# A minibinder on the strands and loops of a TY-Chap domain

The surface covered by the binder was a patch of β-strands, with exposed hydrophobic side chains, bordered by loops rich in polar and charged residues. It belonged to a bacterial TY-Chap central domain-containing protein, and the sequence used may represent just one domain of it.

Target sequence: MSDSEGLSFQEASRVVEEALSTHFGLDPRQNRLETQETSMMAWGLTKGSASIFISLTWGQRNQTLQIFSPILVLTPQVNLNLYPTLLGLNASNELVGAAFAIRDNKVILKVERNARELSVTAVTDMIRRIGTLADRYDDLLVEQFGGSLYGTKN

Starting binder, a helical minibinder of 87 residues: SEKKVKLSEEDKKILEAGDDAAVKVIKRLIKELKVKSEAAKRQARKLENNDPEKRKKLIKFLSAFFLSGKNNAKSFERYAAYLALTL

A model of the two together, with the target as the first chain:
């Protein structure tokens, strides 16, 4: 069936892998994370101290690239003002299209884009943005609100 | 030095089946990796999880990891972290 309005799954995966190899010096096969689903591909890398995960999901109506990094592990003692602060940051211009979210008792930073219109430059910029933002906010949030940095004991 | 865990042909067959028989093999392989992260250790403990559907899915994901040939501690710790955030 025609898909003349954008990239195929295979083409999108090659764009991601080219970004990893060309701009991050990685072997995409080594950084590939095995998935059980044939409509998904995933990769993982470390940039500075940040763990960065990339998911390419190819559903019937949703072709999405998601790049995310866990930055903080929530504890029962965390200052509850954390949550409205995260929402306020999401509403600001400081995240440049990224957003904070919570998964598996962790604050994560994520960005997503329609995968049918990816370029190597766009993927490269998304990875760099997530790494930069994670590094900027991880210590600030722990210092002000508690919890623990992702990767210290996890 | 980065140690890889080697799979016997019997291990490969058991992992390819991806059922409860793989649990013993997977736990041994994780122990041989000597992983440090709590996320990685938590994945090993989840193989004894009481939720049958989540346990079944985890067995298949971990089997795929070890069959991939990327059988070192660093790769496993990254993979376990990914599973924790997505499963």
């Amino acid at each position: 069936m025609s898909d003349s309005e954008g990239l195929s799954f295979q083409e999108a995966s090659r764009v991601v892998e080219e970004a990893l190899s060309t701009h991050f010096g990685l072997d995409p096969r080594q950084n590939r994370l095995e998935t059980q689903e044939t409509s998904m591909m995933a990769w993982g890398l470390t940039k500075g101290s940040a763990s960065i995960f990339i998911s390419l999901t190819w559903g019937q109506r949703n072709q999405t690239l998601q790049i995310f990094s866990p930055i903080l592990v929530l504890t029962p003692q965390v200052n509850l003002n954390l949550y409205p602060t995260l929402l306020g940051l999401n509403a600001s211009n400081e995240l440049v299209g990224a957003a904070f979210a919570i998964r598996d008792n962790k604050v994560i930073l994520k960005v997503e884009r329609n995968a049918r219109e990816l370029s190597v430059t766009a993927v490269t910029d998304m990875i760099r943005r997530i790494g930069t933002l994670a590094d900027r906010y991880d210590d600030l949030l722990v210092e002000q609100f508690g919890g623990s940095l992702y990767g210290t004991k996890n | 030095s980065e140690k890889k865990v080697k799979l016997s042909e019997e291990d490969k067959k058991i992992l390819e089946a991806g059922d409860d028989a793989a649990v013993k093999v997977i736990k041994r392989l994780i122990k041989e990796l000597k992983v440090k992260s709590e996320a990685a250790k938590r994945q090993a403990r989840k193989l004894e999880n009481n939720d049958p559907e989540k346990r079944k899915k985890l067995i298949k994901f971990l089997s795929a990891f070890f069959l991939s040939g990327k059988n070192n501690a660093k790769s496993f710790e990254r993979y376990a972290a990914y599973l924790a955030l997505t499963l």

All structures and outcomes here were computed, and none was checked by experiment.

In the starting model, the binder's helix 5 lay across the strands, with its Tyr82 and Leu85 against the target's Phe53 and Phe68. Helix 4 and the loop after it ran along the target's Arg29 to Gln36. Each candidate carried one or more swaps in the binder and was compared with the best design so far.

## The end of helix 5 and the edge near Lys106

The first candidate carried Ala84→Ile in helix 5, where the alanine had only grazed the target's Asp104. The predicted outcome for binding was a steep decline. No reliable bound arrangement emerged, so no new contacts could be read. A bulky, branched hydrocarbon may have been a poor neighbour for the charged residues along this edge.

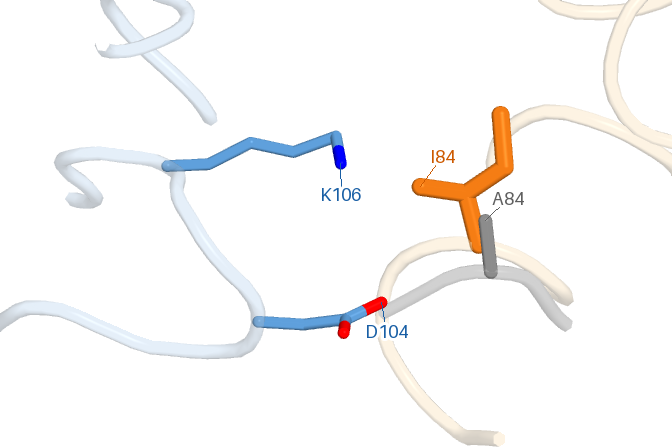
Ala84→Ile near the target's Asp104 and Lys106, with the old side chain in gray, the new one in orange and target residues in blue. Here and below, any dashes link polar atoms that lie close in one sampled model; some don't hold up in repeat predictions, and the text doesn't count them.

Thr86→Tyr changed a residue near the tip of the same helix that had lightly touched the target's Phe68 and Arg103. The computed call was worse. This candidate also could not be placed on the target with confidence. Perhaps there was too little room for a large ring, though no contacts were available to confirm that.

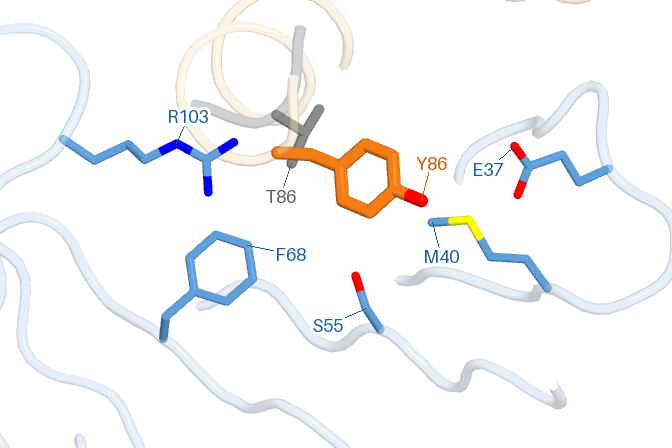
Thr86→Tyr, with the target's Glu37, Met40, Ser55, Phe68 and Arg103.

In helix 3, Arg42→Val replaced a positive side chain that sat close to the target's equally positive Lys106. With this swap, predicted binding improved greatly, and the candidate became the best design so far. The valine made no lasting contact, but the interface shifted around it. The binder's Ala64, Ala81 and Leu85 gained contacts with the target's Glu34, Tyr150 and Lys106, respectively, while its Lys60 and Lys70 lost some of theirs. Relief of charge repulsion may have helped in this setting, as may the altered seating.

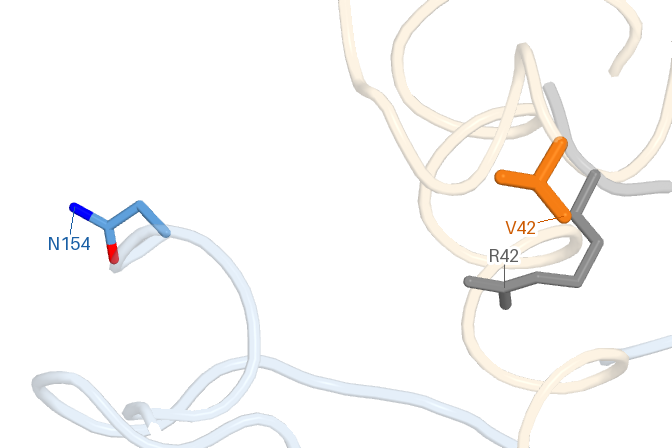
Arg42→Val, with the target's Asn154.

## Helix 4 and the flanking helices

Two swaps came together in helix 4, Phe65→Leu and Ser68→Ala. The phenylalanine had brushed the target's Glu34, and the serine had rested against it. With both in place, affinity was expected to fall sharply. The model gave no dependable complex. The pair removed an aromatic ring and a hydroxyl at once, so this result could not assign the loss to either.

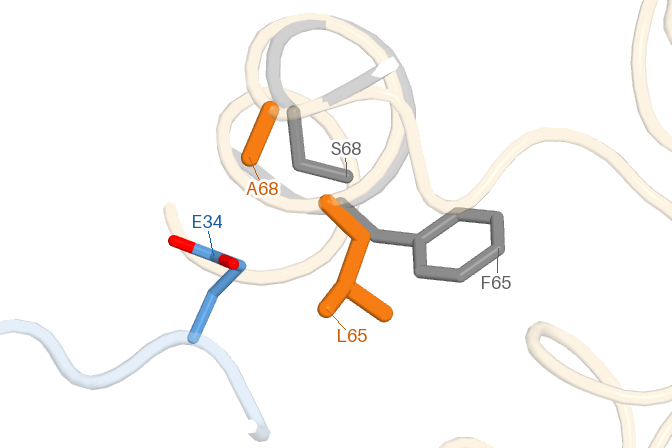
Phe65→Leu and Ser68→Ala beside the target's Glu34, with the candidate laid onto the earlier design's pose.

Glu38→Gly removed a helix 3 side chain that had no persistent contact with the target. The prediction was that this would make the binder more potent, and the swap was carried forward alongside Val42. The glycine only just reached the target's Asn154, too little contact to explain the gain. Losing the side chain may have let the target's C-terminal tail approach the binder's backbone.

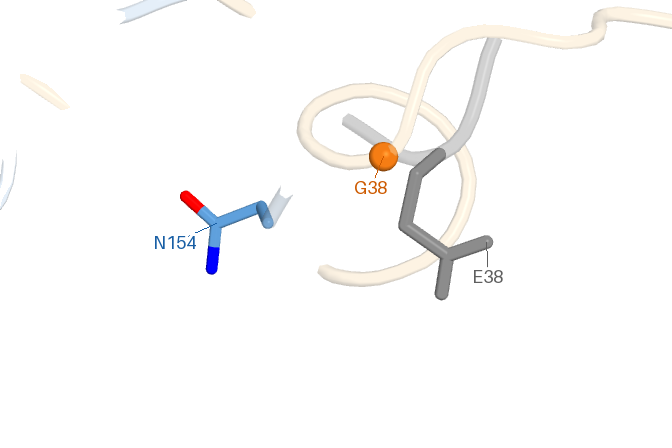
Glu38→Gly, with the target's Asn154.

Arg78→Leu altered a helix 5 residue that had lain against the target's Leu33 and Gly44. The model expected binding to fall a long way. Leucine kept Gly44 and reached the target's Leu45, Ser51 and Phe53, but left Leu33. Although some contacts formed elsewhere, the binder's Lys60, Ala64 and Ser68 lost their hold on the target's Gln36 and Glu34. The new packing on the strands seems to have come at the expense of helix 4's fit against the loop.

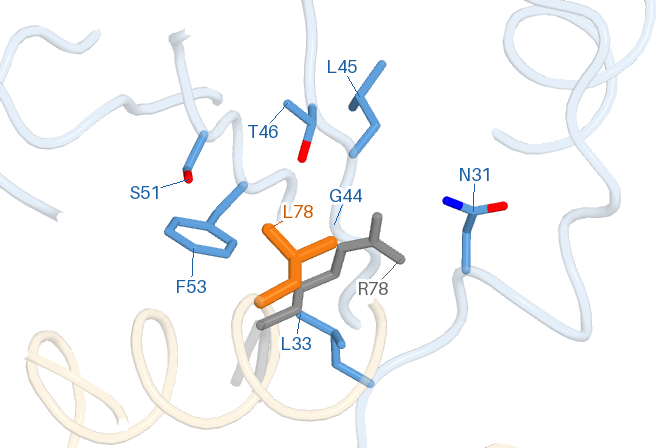
Arg78→Leu among the target's Asn31, Leu33, Gly44, Leu45, Thr46, Ser51 and Phe53.

The next candidate carried Phe65→Gln alone, at the helix 4 position that barely met the target's Glu34. The modelled outcome was a large decline, with no trustworthy placement on the target. Both candidates lacking Phe65 had now fared badly despite its scant target contact. A reasonable inference was that the ring supported the binder's own fold or held helix 4 in position.

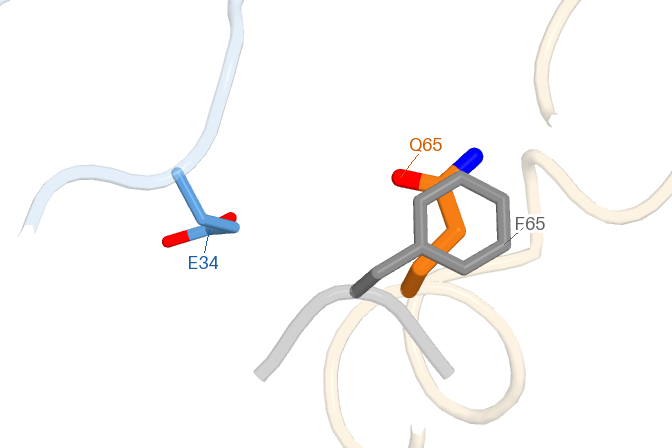
Phe65→Gln, with the target's Glu34.

## Around Lys106 and the target's tail

Ala84→Asp returned to helix 5, where the alanine by now made glancing contact with the target's Lys106 and Tyr150. The predicted call was better, and the swap was kept. Aspartate formed a salt bridge with Lys106 and a hydrogen bond to Tyr150, while the binder's Ala81 gave up its backbone hydrogen bond to that tyrosine. A short carboxylate could satisfy both polar neighbours, which probably explained why it suited a position where isoleucine had not.

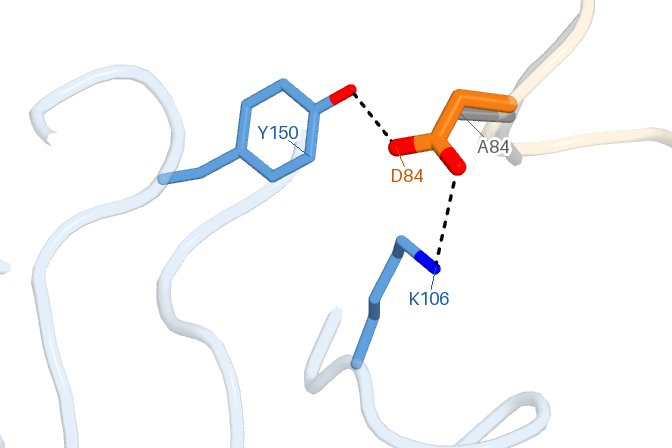
Ala84→Asp, with the target's Lys106 and Tyr150.

Val42→Arg and Ala81→Gln were then made together. The valine had no stable target contact, and the alanine, in helix 5, had rested on the target's Tyr150. With the pair, computed binding improved, and both swaps entered the best design so far.

Gln81 hydrogen-bonded to the target's Ser51 and lay against Phe53 and Tyr150. Arg42 was again near the target's Lys106, but now also bonded to the backbone of Asn154. The binder's Ser37 and Gly38 engaged the target's Thr152, the glycine through a backbone-to-backbone hydrogen bond, and its Lys70 regained a bond to the target's Arg32. Neither swap could be credited alone. The arginine may have been easier to accommodate now that Asp84 offset the charge on Lys106.

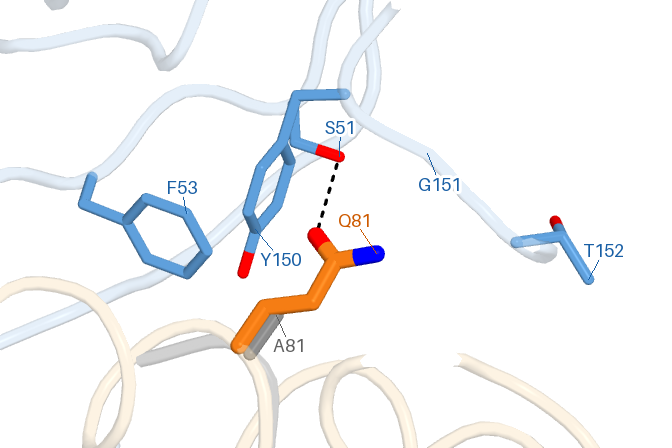
Ala81→Gln, with the target's Ser51, Phe53, Tyr150, Gly151 and Thr152.

Arg42→Tyr replaced that same arginine, with its bond to the target's Asn154 and its proximity to Lys106. In this case, affinity was predicted to decrease. Tyrosine found no steady partner, the binder's Ser37 and Gly38 let go of the target's Thr152, and its Lys70 lost a bond to the target's Arg29. Removing the like charge was therefore no general remedy. In this background, arginine apparently helped to hold the target's tail.

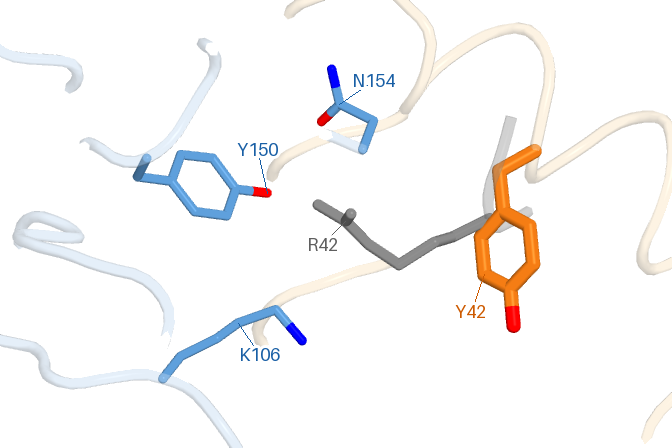
Arg42→Tyr, with the target's Lys106, Tyr150 and Asn154.

## The strand face and its bordering loops

Tyr79→Lys changed a helix 5 residue that had covered the target's Leu33 and Glu34 and hydrogen-bonded to the Glu34 backbone. The model suggested that this would leave the binder less potent. Lysine preserved the hydrogen bond but lost the packing, and the binder's Lys60, Ala64 and Ser68 lost contacts with the same loop. The binder's Lys46 also came near the target's Lys106. A flexible chain was probably a poor substitute for a broad ring, even with an acidic residue nearby.

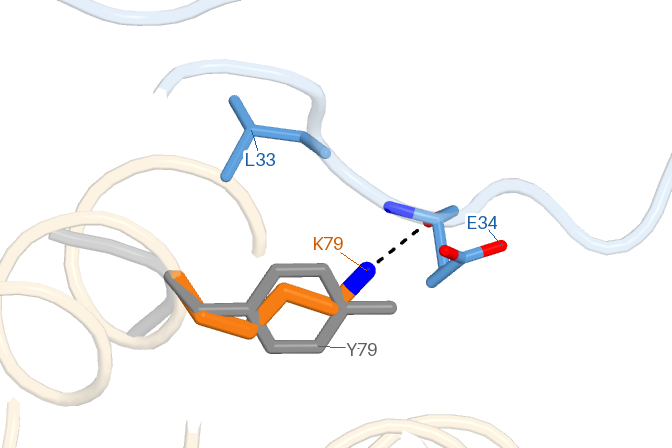
Tyr79→Lys, with the target's Leu33 and Glu34.

Lys36→Arg lay in the binder loop before helix 3, where lysine had only skimmed the target's Thr152. The model expected binding to hold, and the swap was not adopted. Arginine touched Thr152 just as lightly, as might be expected for an exchange of two long, positive side chains at the periphery.

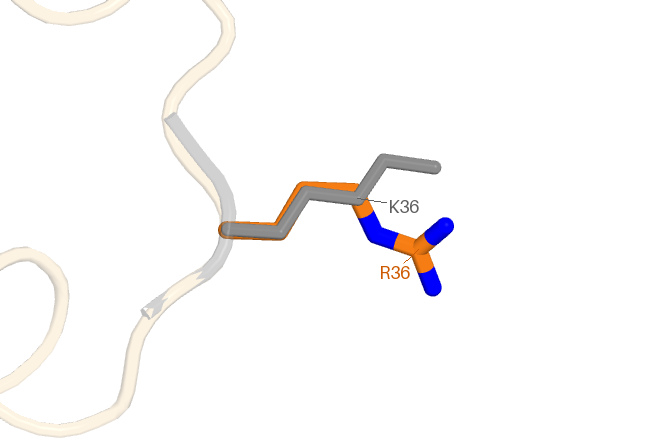
Lys36→Arg, with no target residue close enough to be drawn.

Leu85→Tyr enlarged a helix 5 residue that nestled among the target's Phe53, Phe68, Pro70, Lys106 and Tyr150, with a backbone hydrogen bond to Arg103. The predicted outcome was a severe decline. Tyrosine kept most of those partners but traded Phe53 for Ile108, and the binder's Ser37 and Gly38 lost the target's Thr152. The longer side chain likely fitted the hollow poorly and disturbed the seating farther away.

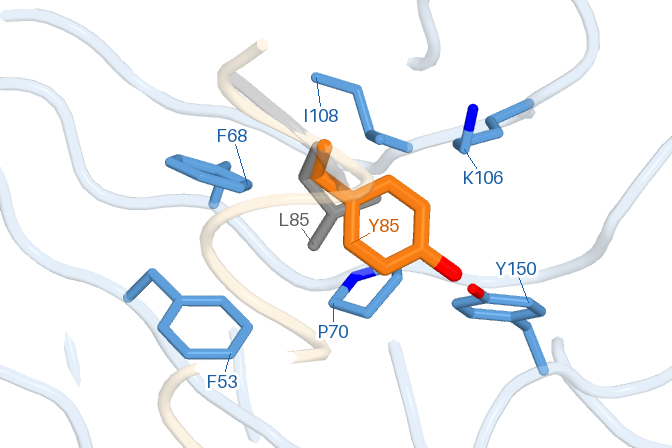
Leu85→Tyr among the target's Phe53, Phe68, Pro70, Lys106, Ile108 and Tyr150.

Ser37→Thr added a methyl group to a binder loop residue resting on the target's Thr152. The computed call was no real difference, and serine stayed. Threonine made the same contact, suggesting that either small hydroxyl side chain would serve.

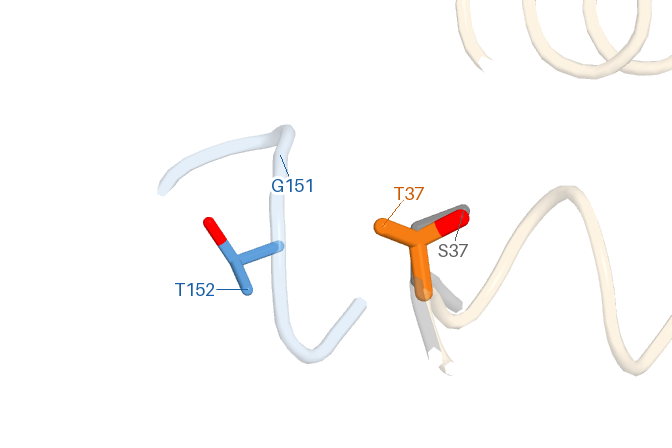
Ser37→Thr, with the target's Gly151 and Thr152.

Leu85→Ala shortened the side chain that occupied the hollow around the target's Phe53, Phe68 and Pro70. With alanine, predicted binding weakened. The backbone bond to the target's Arg103 survived, but Phe68 was the only packing partner left, and the binder's Lys70 slipped off the target's Gln30. Alanine presumably underfilled a space that tyrosine had overfilled.

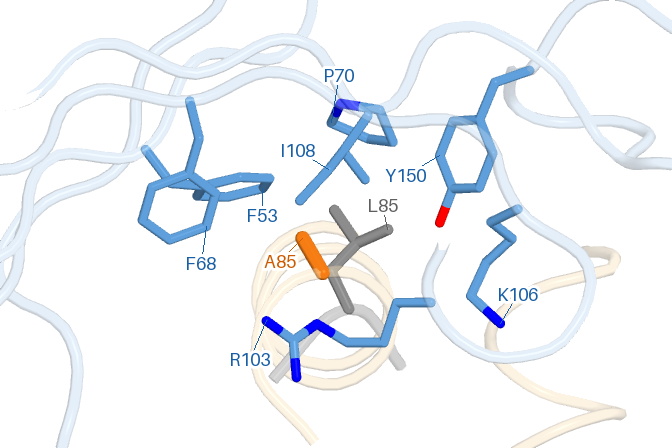
Leu85→Ala, with the target's Phe53, Phe68, Pro70, Arg103, Lys106, Ile108 and Tyr150.

Tyr79→His put a different ring at the position lying over the target's Leu33 and Glu34. Affinity was expected to decrease. Histidine retained both contacts and the hydrogen bond to the Glu34 backbone. In helix 4, Ala64 lost the target's Glu34, while Lys60 and Phe61 gained packing on that loop. These changes did not clearly explain the result, though histidine, like lysine, offered less broad hydrophobic surface than tyrosine.

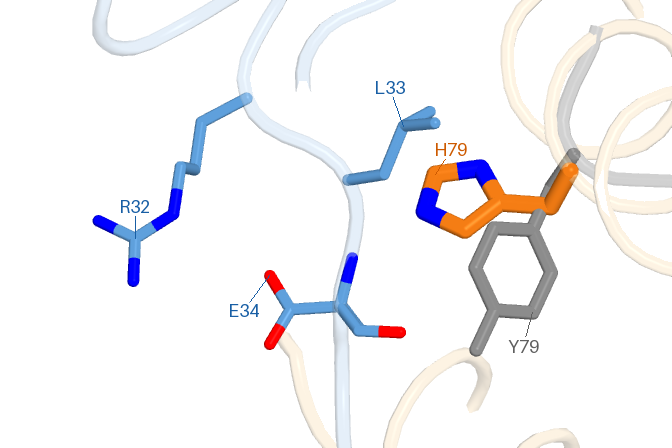
Tyr79→His, with the target's Arg32, Leu33 and Glu34.

Arg78→Tyr and Leu85→Ser were combined in helix 5. The arginine had lain on the target's Leu33 and Gly44, and the leucine had filled the hydrophobic hollow. The prediction was that the pair would render the binder far less potent.

Tyr78 added packing on the target's Leu45 and Phe53 and hydrogen bonds to the backbones of Leu45 and Ile52. Ser85 kept only the target's Phe68 and the bond to Arg103. The binder's Gly38 and Lys60 lost backbone hydrogen bonds, and its Ala64 left the target's Glu34. Both the emptied hollow and a shift caused by the new ring were plausible causes, and the two could not be separated.

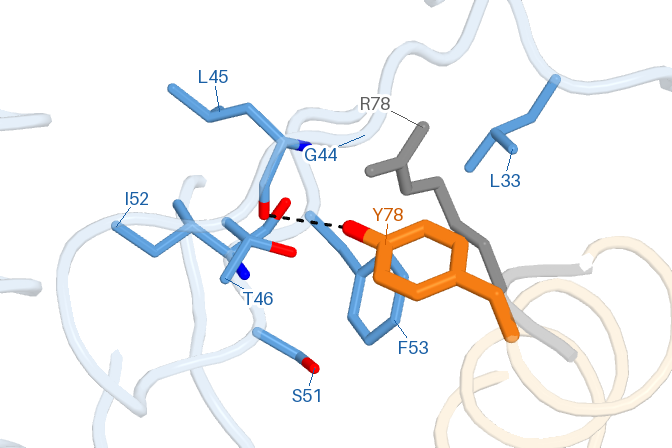
Arg78→Tyr among the target's Leu33, Gly44, Leu45, Thr46, Ser51, Ile52 and Phe53.

## The whole interface

The best design overall was the one produced by Val42→Arg with Ala81→Gln. Because position 42 had returned to arginine, it differed from the start only by Glu38→Gly, Ala81→Gln and Ala84→Asp. Its predicted binding was far better than that of the starting binder, and its interface was modelled with confidence.

Final binder: SEKKVKLSEEDKKILEAGDDAAVKVIKRLIKELKVKSGAAKRQARKLENNDPEKRKKLIKFLSAFFLSGKNNAKSFERYAQYLDLTL

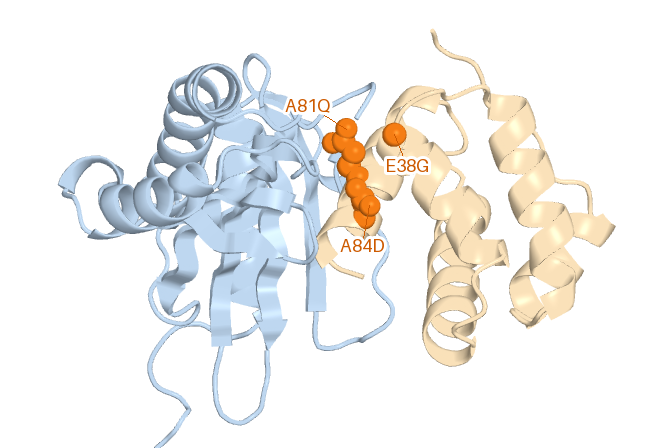
The whole final complex, with the target in pale blue, the binder in pale orange and the side chains that differ from the start as orange spheres.

The predictions favored a binder whose helix 5 carried the interface. Position 85 called for a medium-sized hydrophobic side chain, with leucine preferred over both tyrosine and alanine in the hollow by the target's Phe53 and Phe68. The binder's Tyr82 packed alongside but was never varied. Against the target's Leu33, the models preferred tyrosine at binder position 79 and the long arginine at 78.

At the rim, they favored polar side chains with specific partners: aspartate at 84 for the target's Lys106 and Tyr150, and glutamine at 81 for its Ser51, although the glutamine was never tested alone. The target's tail was best served by glycine at binder position 38 and, in that final setting, arginine at 42. Positions 36 and 37 tolerated conservative swaps.

The predictions argued against a bulky hydrophobic residue at 84, a large ring at 86 and the loss of Phe65. They also disfavored added contacts on the strands when these came with a looser fit of helix 4 against the target's Glu34 and Gln36.